Reshaping a nanobody against a bacterial NUDIX hydrolase

The target is a NUDIX hydrolase from Gammaproteobacteria. The site lies mainly along a short helix and the loop that follows it, where acidic side chains and exposed backbone sit beside hydrophobic residues from nearby strands.

Target sequence: MDDAAIPERDNDTAWRSRLRRALEGAPPAAVGGDHPGLTGERSAAHAAAVLIPVVAAPEPFIWFTQRSAALRHHPGQISFPGGRVEAFDADARAAALREAQEEIGLAPHHVEILGELPEYRTVTSFAIRPYVGWVDPLAAAEVAPDEMEVARLFGVPLEYALDHRHFRREPIERGGRRYRVYSIDYADNHIWGATAGMLYGLLDRLATLEAGDDGRCAGG

Starting nanobody, 121 residues: QVQLQESGGGLVQAGGSLRLSCAASGRLSRSYAMGWYRQAPGKERELVATINYYLFASYADSVRGRFTIARDNAKNTVYLQMNSLNPEDTAVYYCNARDLRRRDDDENNYWGQGTQVTVSS

Predicted complex (target, then binder):
């Protein structure tokens, strides 16, 4: 009720603090154990990064993009801004920010990286590094998607996206094998696969934080 | 190439309300923000409010909570609802459309002719 009494407080919202604490744990760096040459070569071949952009607002929300139907690969797919890590990128974090600027016009200086989720490996041999960013609400009025790549930009309320009850597991079949992927629907948007999986991963981090807090505080 | 036509200005008593409209003719791509600036006598022109194609809005601190900007993409029209007006809101209000993807070099930064708003005490 008294949020309007703190004019400079945009950085101290309850959700920002909760997300920051959930992401404080070390990102999973030691992936693939003690065989670095084999793992490193395959990871480097298909490295990608995405930005999970949480826009500050009285009801914070996550931006998603929908690919243009005219694109040859994955037309109409819903995902976070992101793409391949290029050799000129300083690191995967820089790649996520560069791609967000290119795709939706979000300037990196409007984004505070709160942390990194575990690497997400796809069946198509991508290793995706997801970064959760807190986006200054003043920047929201200044974004402009690239119409050649992005058919539309839309938001899903954070409280909706981070609720176990809205996720489903769906069977899919690829290469003769069956897999189960997460999905979540919001309005007319069907979000699934790696995008929904990364969202679920963030939800798990929050649940782990809350369980750990209860265990440490054990009633006192 | 793009023309902006404002309407809705006038004289109003303090505490009153006005609604400004601005219709764009011609094509504006989805990269354009639309909005309002104002210029009071002897002062520099200042941003009042902007709204992008996806309906995200930004306001100057001096009008936050009193003014509301809205955009109808089907009509290429932006509106400014101004409530709780006070004499310091007296100014010429200019409609603006600017390309958010080409901010630095902008022959595509369009302005209306302005509409006078006068708030009497």
């Amino acid at each position: 009720m008294d949020d309007a009494a703190i004019p400079e407080r945009d950085n101290d919202t309850a959700w920002r603090s909760r997300l920051r604490r959930a992401l404080e744990g070390a990102p999973p760096a030691a992936v693939g154990g003690d065989h670095p040459g084999l793992t490193g070569e395959r990871s480097a071949a298909h490295a990608a990064a995405v930005l999970i952009p949480v826009v500050a607002a009285p009801e914070p929300f996550i931006w998603f993009t929908q690919r243009s139907a005219a694109l040859r690969h994955h037309p109409g797919q819903i995902s976070f801004p992101g793409g391949r890590v290029e050799a000129f990128d300083a690191d995967a974090r820089a790649a996520a920010l560069r791609e967000a600027q290119e795709e939706i016009g979000l300037a990196p200086h409007h984004v505070e990286i709160l942390g990194e989720l575990p690497e997400y490996r796809t069946v198509t041999s991508f290793a995706i590094r997801p970064y959760v960013g807190w986006v200054d609400p003043l920047a929201a009025a200044e974004v402009a998607p690239d119409e050649m790549e992005v058919a539309r930009l839309f938001g899903v309320p954070l409280e909706y996206a981070l609720d176990h009850r809205h996720f489903r597991r769906e069977p899919i079949e690829r290469g003769g094998r069956r897999y189960r992927v997460y999905s979540i629907d919001y309005a007319d948007n069907h979000i699934w696969g790696a995008t929904a999986g990364m969202l679920y991963g963030l939800l798990d981090r929050l649940a782990t934080l809350e369980a750990g807090d209860d265990g440490r505080c054990a009633g006192g | 190439q793009v023309q902006l036509q404002e309407s809705g200005g006038g004289l109003v008593q303090a505490g009153g309300s006005l609604r400004l409209s601005c219709a764009a003719s011609g094509r504006l791509s989805r990269s354009y923000a639309m909005g309002w600036y104002r210029q009071a006598p002897g002062k520099e022109r200042e941003l009042v409010a902007t709204i992008n194609y996806y309906l995200f809005a930004s306001y100057a601190d001096s009008v936050r909570g009193r003014f509301t900007i809205a955009r109808d993409n089907a009509k290429n029209t932006v509106y400014l609802q101004m409530n709780s007006l006070n004499p310091e809101d007296t100014a010429v209000y200019y409609c603006n459309a600017r390309d958010l993807r080409r901010r630095d070099d902008d022959e595509n930064n369009y302005w209306g002719q302005g509409t006078q708003v006068t708030v009497s005490s």

Numbering runs sequentially along each chain, without an antibody scheme. All structures and effects on binding here are computed, and none has been tested experimentally.

At the start, the nanobody's R30, in CDR1, lies against target E147. In CDR2, N52 hydrogen-bonds to the target backbone, while Y54 and F56 cover hydrophobic patches. From CDR3, L100, R101 and R103 meet the target around E142 to D146. Each mutant is made from the best design so far.

With Y54L, the modelled interface improves greatly. Leucine rests against target P145 and L153, just as tyrosine does. Since the partners are the same, the likely explanation is fit: a smaller, wholly nonpolar side chain may settle more easily on this patch. The change is kept.

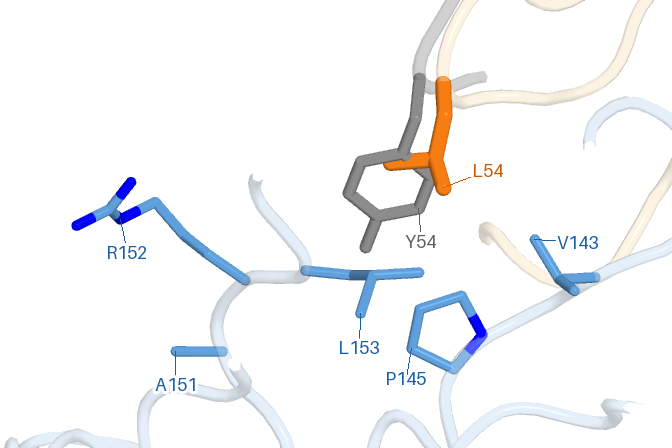
Y54L near target P145 and L153, with the old side chain in gray, the new one in orange and target residues in blue. Throughout, dashed lines are the polar contacts of just the one model drawn; only those that persist from model to model count as bonds in the text.

S31G/N52H/S58D ranks far lower, and no reliable bound arrangement emerges. The two serines only graze the target, whereas N52 hydrogen-bonds to the backbone of target A140, A141 and V143. A histidine ring may be unable to reproduce that amide's geometry, though the three changes cannot be separated.

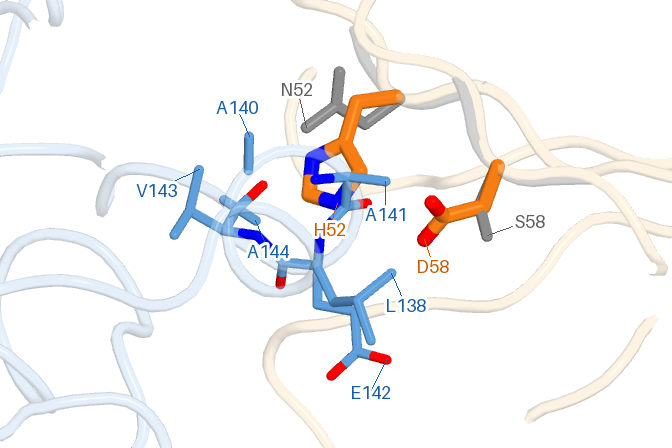
N52H and S58D, laid onto the earlier design's pose beside target A140, A141 and V143.

N52I/L54M also ranks far worse, with no convincing placement on the target. Isoleucine's side chain cannot make asparagine's hydrogen bonds, which could leave target backbone groups covered but unpartnered. The more flexible methionine facing target P145 and L153 may add to the cost.

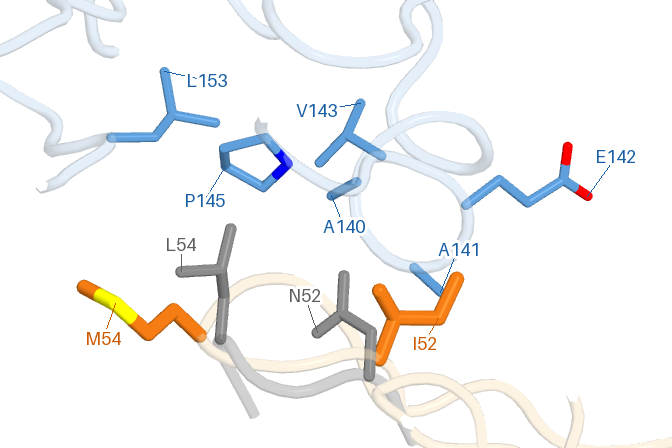
N52I/L54M, superimposed on the earlier pose near target A141, V143, P145 and L153.

For S29K/F56R, the modelled interface deteriorates sharply, and the nanobody's position becomes uncertain. S29 merely brushes target E147, but F56 lies against target F61, A140 and A141. Putting a charged arginine on that nonpolar surface is the more plausible cause.

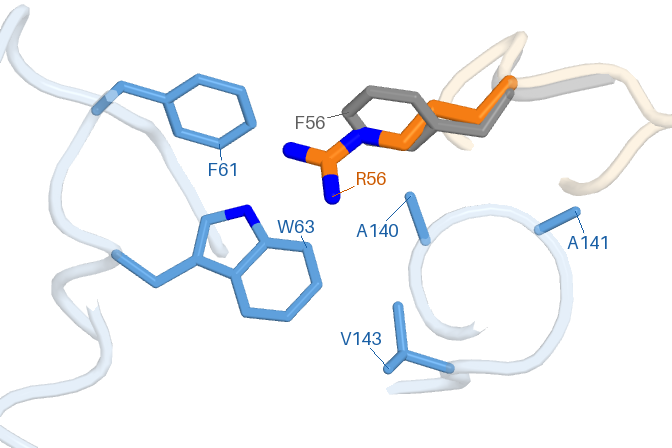
F56R, laid onto the earlier pose beside target F61, W63 and A140.

R103K leaves the ranking essentially unchanged. Lysine keeps the salt bridge to target E142 but gives up arginine's hydrogen bond to that residue's backbone. Elsewhere, nanobody R30 gains a salt bridge to target E147. Either positive side chain seems to serve at position 103, and the best design so far retains arginine.

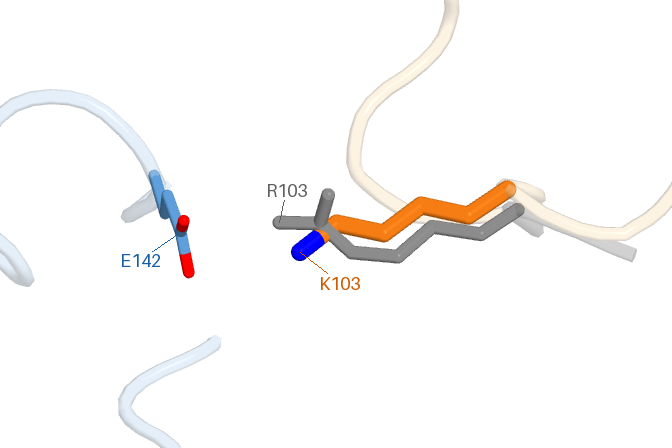
R103K beside target E142.

The mutant N52G/L54V ranks much lower and yields no dependable complex. Glycine removes the side chain that bonds to the target backbone, and valine has less reach than leucine toward target P145 and L153. Every replacement of N52 so far has fared badly, which suggests that its amide matters, although each came with other changes.

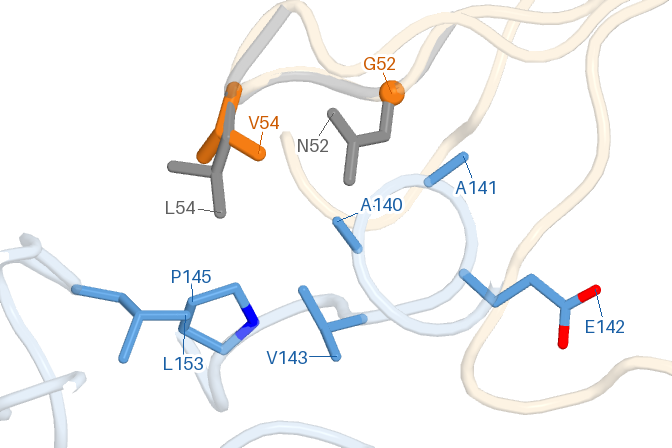
N52G/L54V, overlaid on the earlier pose near target A140, V143, P145 and L153.

S31N, in CDR1, makes the modelled interaction much weaker. Serine sits at the edge of contact with target A144 and E147, and asparagine adds only a light touch on target P145. These contacts do not explain so large a loss.

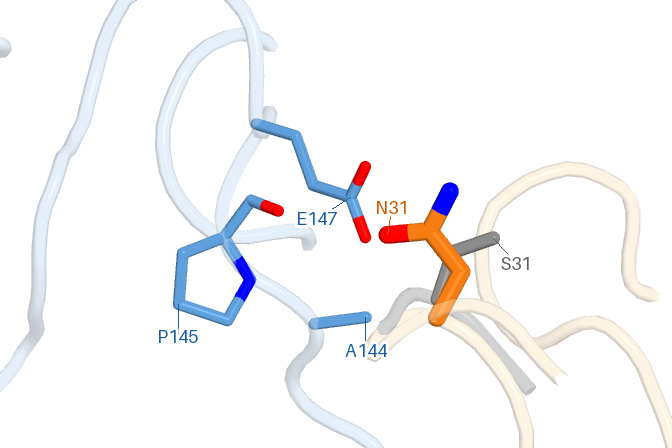
S31N next to target A144, P145 and E147.

With F56M, the design ranks far worse. Methionine still reaches target F61 and A140, but the contact with target A141 goes and the nanobody shifts. A flat, rigid ring may hold CDR2 in place in a way that a flexible chain cannot, even a hydrophobic one.

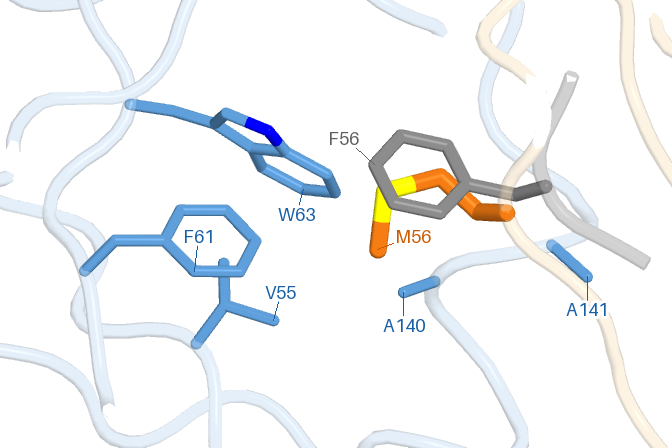
F56M among target F61, W63, A140 and A141.

L54F/D104S ranks far lower, without a trustworthy bound structure. D104 has no lasting contact with the target, so suspicion falls on the bulkier ring facing target P145 and L153. That would agree with leucine's advantage over tyrosine, though D104S could also alter the shape of CDR3.

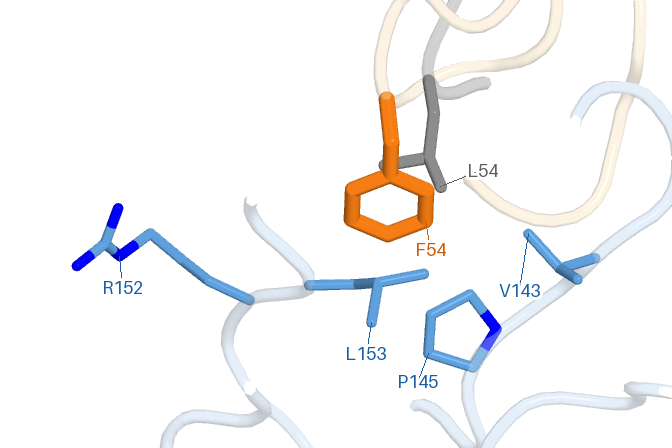
L54F, laid onto the earlier pose near target P145, R152 and L153.

Under S29A/S31A/R103P, the modelled interface deteriorates severely, leaving no well-defined placement. Proline can form neither the salt bridge nor the hydrogen bond that R103 makes with target E142, and it restricts the CDR3 backbone. The serines make only glancing contacts, but the sensitivity of position 31 means they cannot be dismissed.

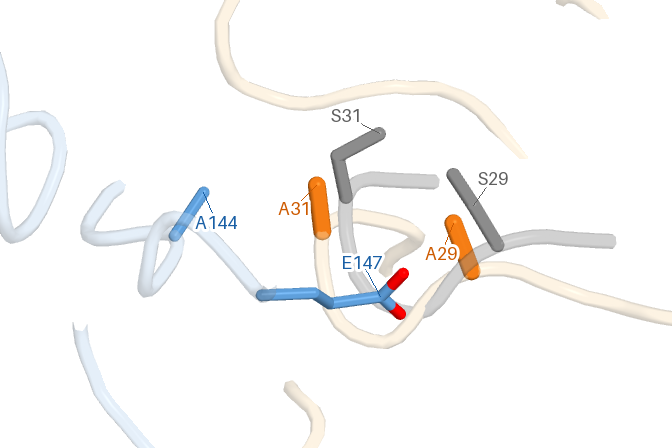
S29A and S31A, superimposed on the earlier pose beside target A144 and E147.

D99N/R103K/D106A makes the modelled interaction stronger. K103 keeps the salt bridge to target E142, and nanobody R98 now forms one with that glutamate too. Positions 99 and 106 have no steady hold on the target before or after. Because R103K alone is neutral, the gain probably involves losing one or both aspartates, which could ease repulsion from this acidic site or free R98 to reach it. All three changes carry forward.

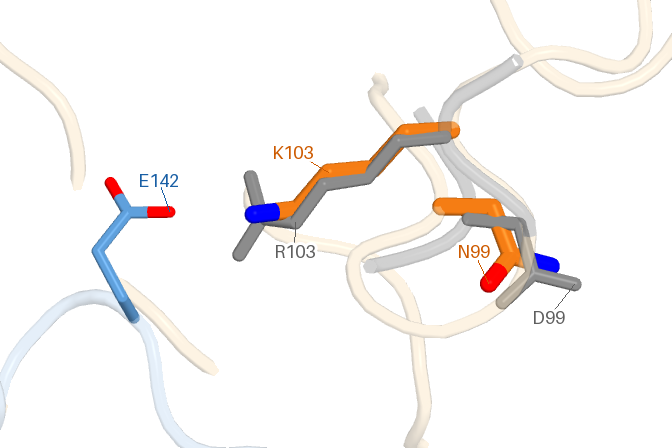
R103K and D99N with target E142.

R30S/L54F ranks much worse than this updated design. Serine stays against target E147 and adds a hydrogen bond to it, but loses arginine's bonds to the backbone of target V150 and A151. F54 adds contact with target R152, while nanobody F56 trades target A141 for L153 and F154. New contacts need not mean a better fit: the lost backbone bonds, the larger ring or both may outweigh them.

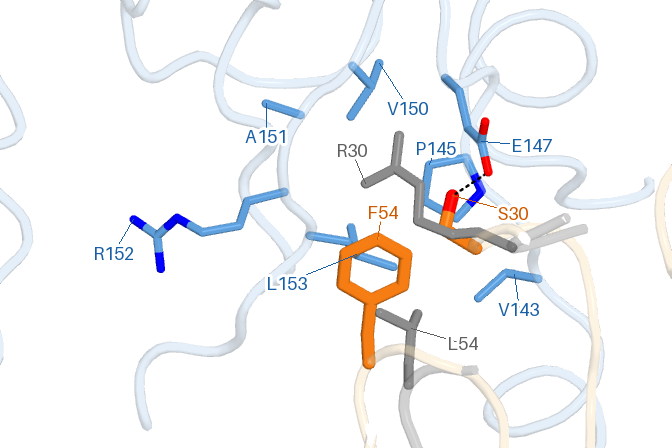
R30S/L54F near target P145, E147, V150, A151, R152 and L153.

With L54V/L100Y, the design ranks far lower and its placement is unresolved. L100 normally nestles against target E142 and A144, where tyrosine may be too large. Valine at position 54 also appears in an earlier poor mutant, so either change could be responsible.

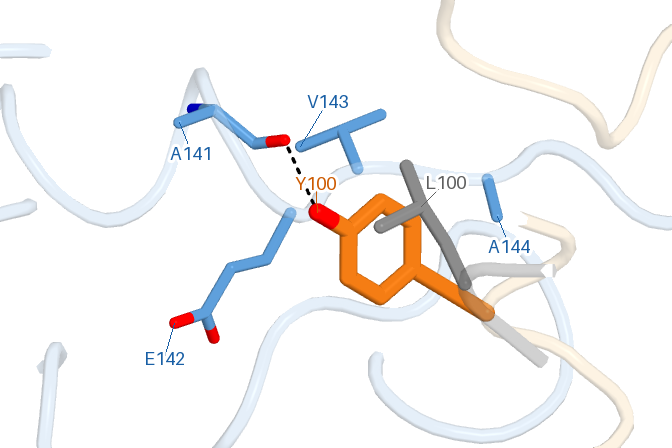
L100Y, overlaid on the earlier pose beside target E142 and A144.

F56Y/A57F improves the modelled interface. Tyrosine keeps the ring against target F61, W63 and A140, loses the contact with target A141 and gains a hydrogen bond to target W63. F57 skims target A141, as alanine does, and also grazes target A4. The new bond on a preserved aromatic contact is an appealing explanation, but neither change is tested alone. Both are kept.

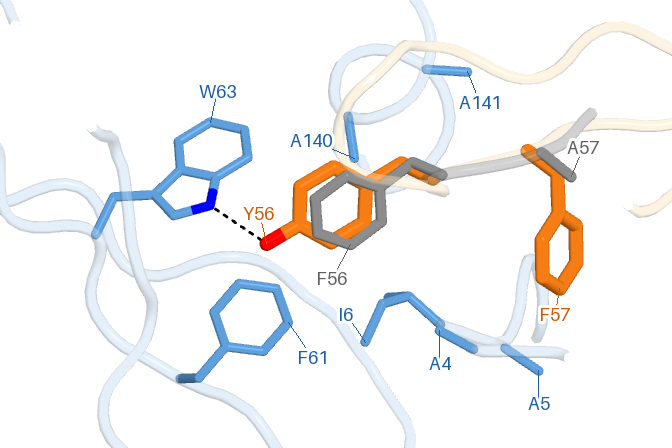
F56Y/A57F among target A4, F61, W63, A140 and A141.

The best design overall carries Y54L/F56Y/A57F/D99N/R103K/D106A. It ranks far higher than the start, and its interface is predicted with confidence.

Final sequence: QVQLQESGGGLVQAGGSLRLSCAASGRLSRSYAMGWYRQAPGKERELVATINYLLYFSYADSVRGRFTIARDNAKNTVYLQMNSLNPEDTAVYYCNARNLRRKDDAENNYWGQGTQVTVSS

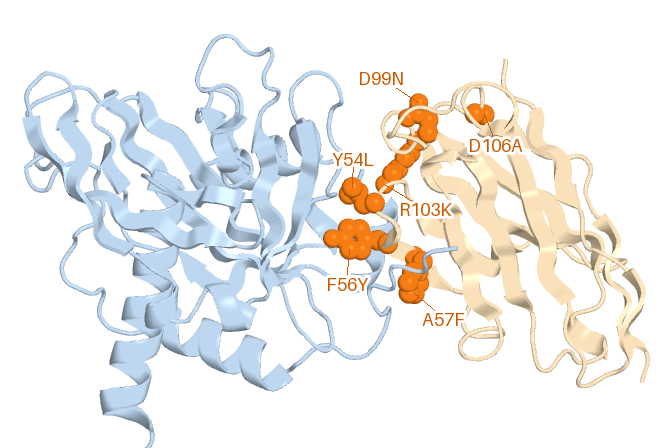
The whole final complex, with the target in pale blue, the nanobody in pale orange and side chains that differ from the start as orange spheres.

Against this target, the predictions favor closely fitted hydrophobic side chains in CDR2: leucine at 54 for target P145 and L153, and an aromatic ring at 56 for target F61 and W63, best as tyrosine alongside F57. The higher-ranked designs also keep N52, R30 and R101 hydrogen-bonded to the target backbone, leucine at 100 and a small serine at 31. Around target E142, they favor positive side chains at 98 and 103 in a less acidic CDR3.

The clearest things to avoid, by these predictions, are tyrosine at 54, methionine at 56 and asparagine at 31. Combined mutants also argue, less directly, against replacing N52 or R30, and against other substitutes for L54, arginine at 56, tyrosine at 100 and proline at 103.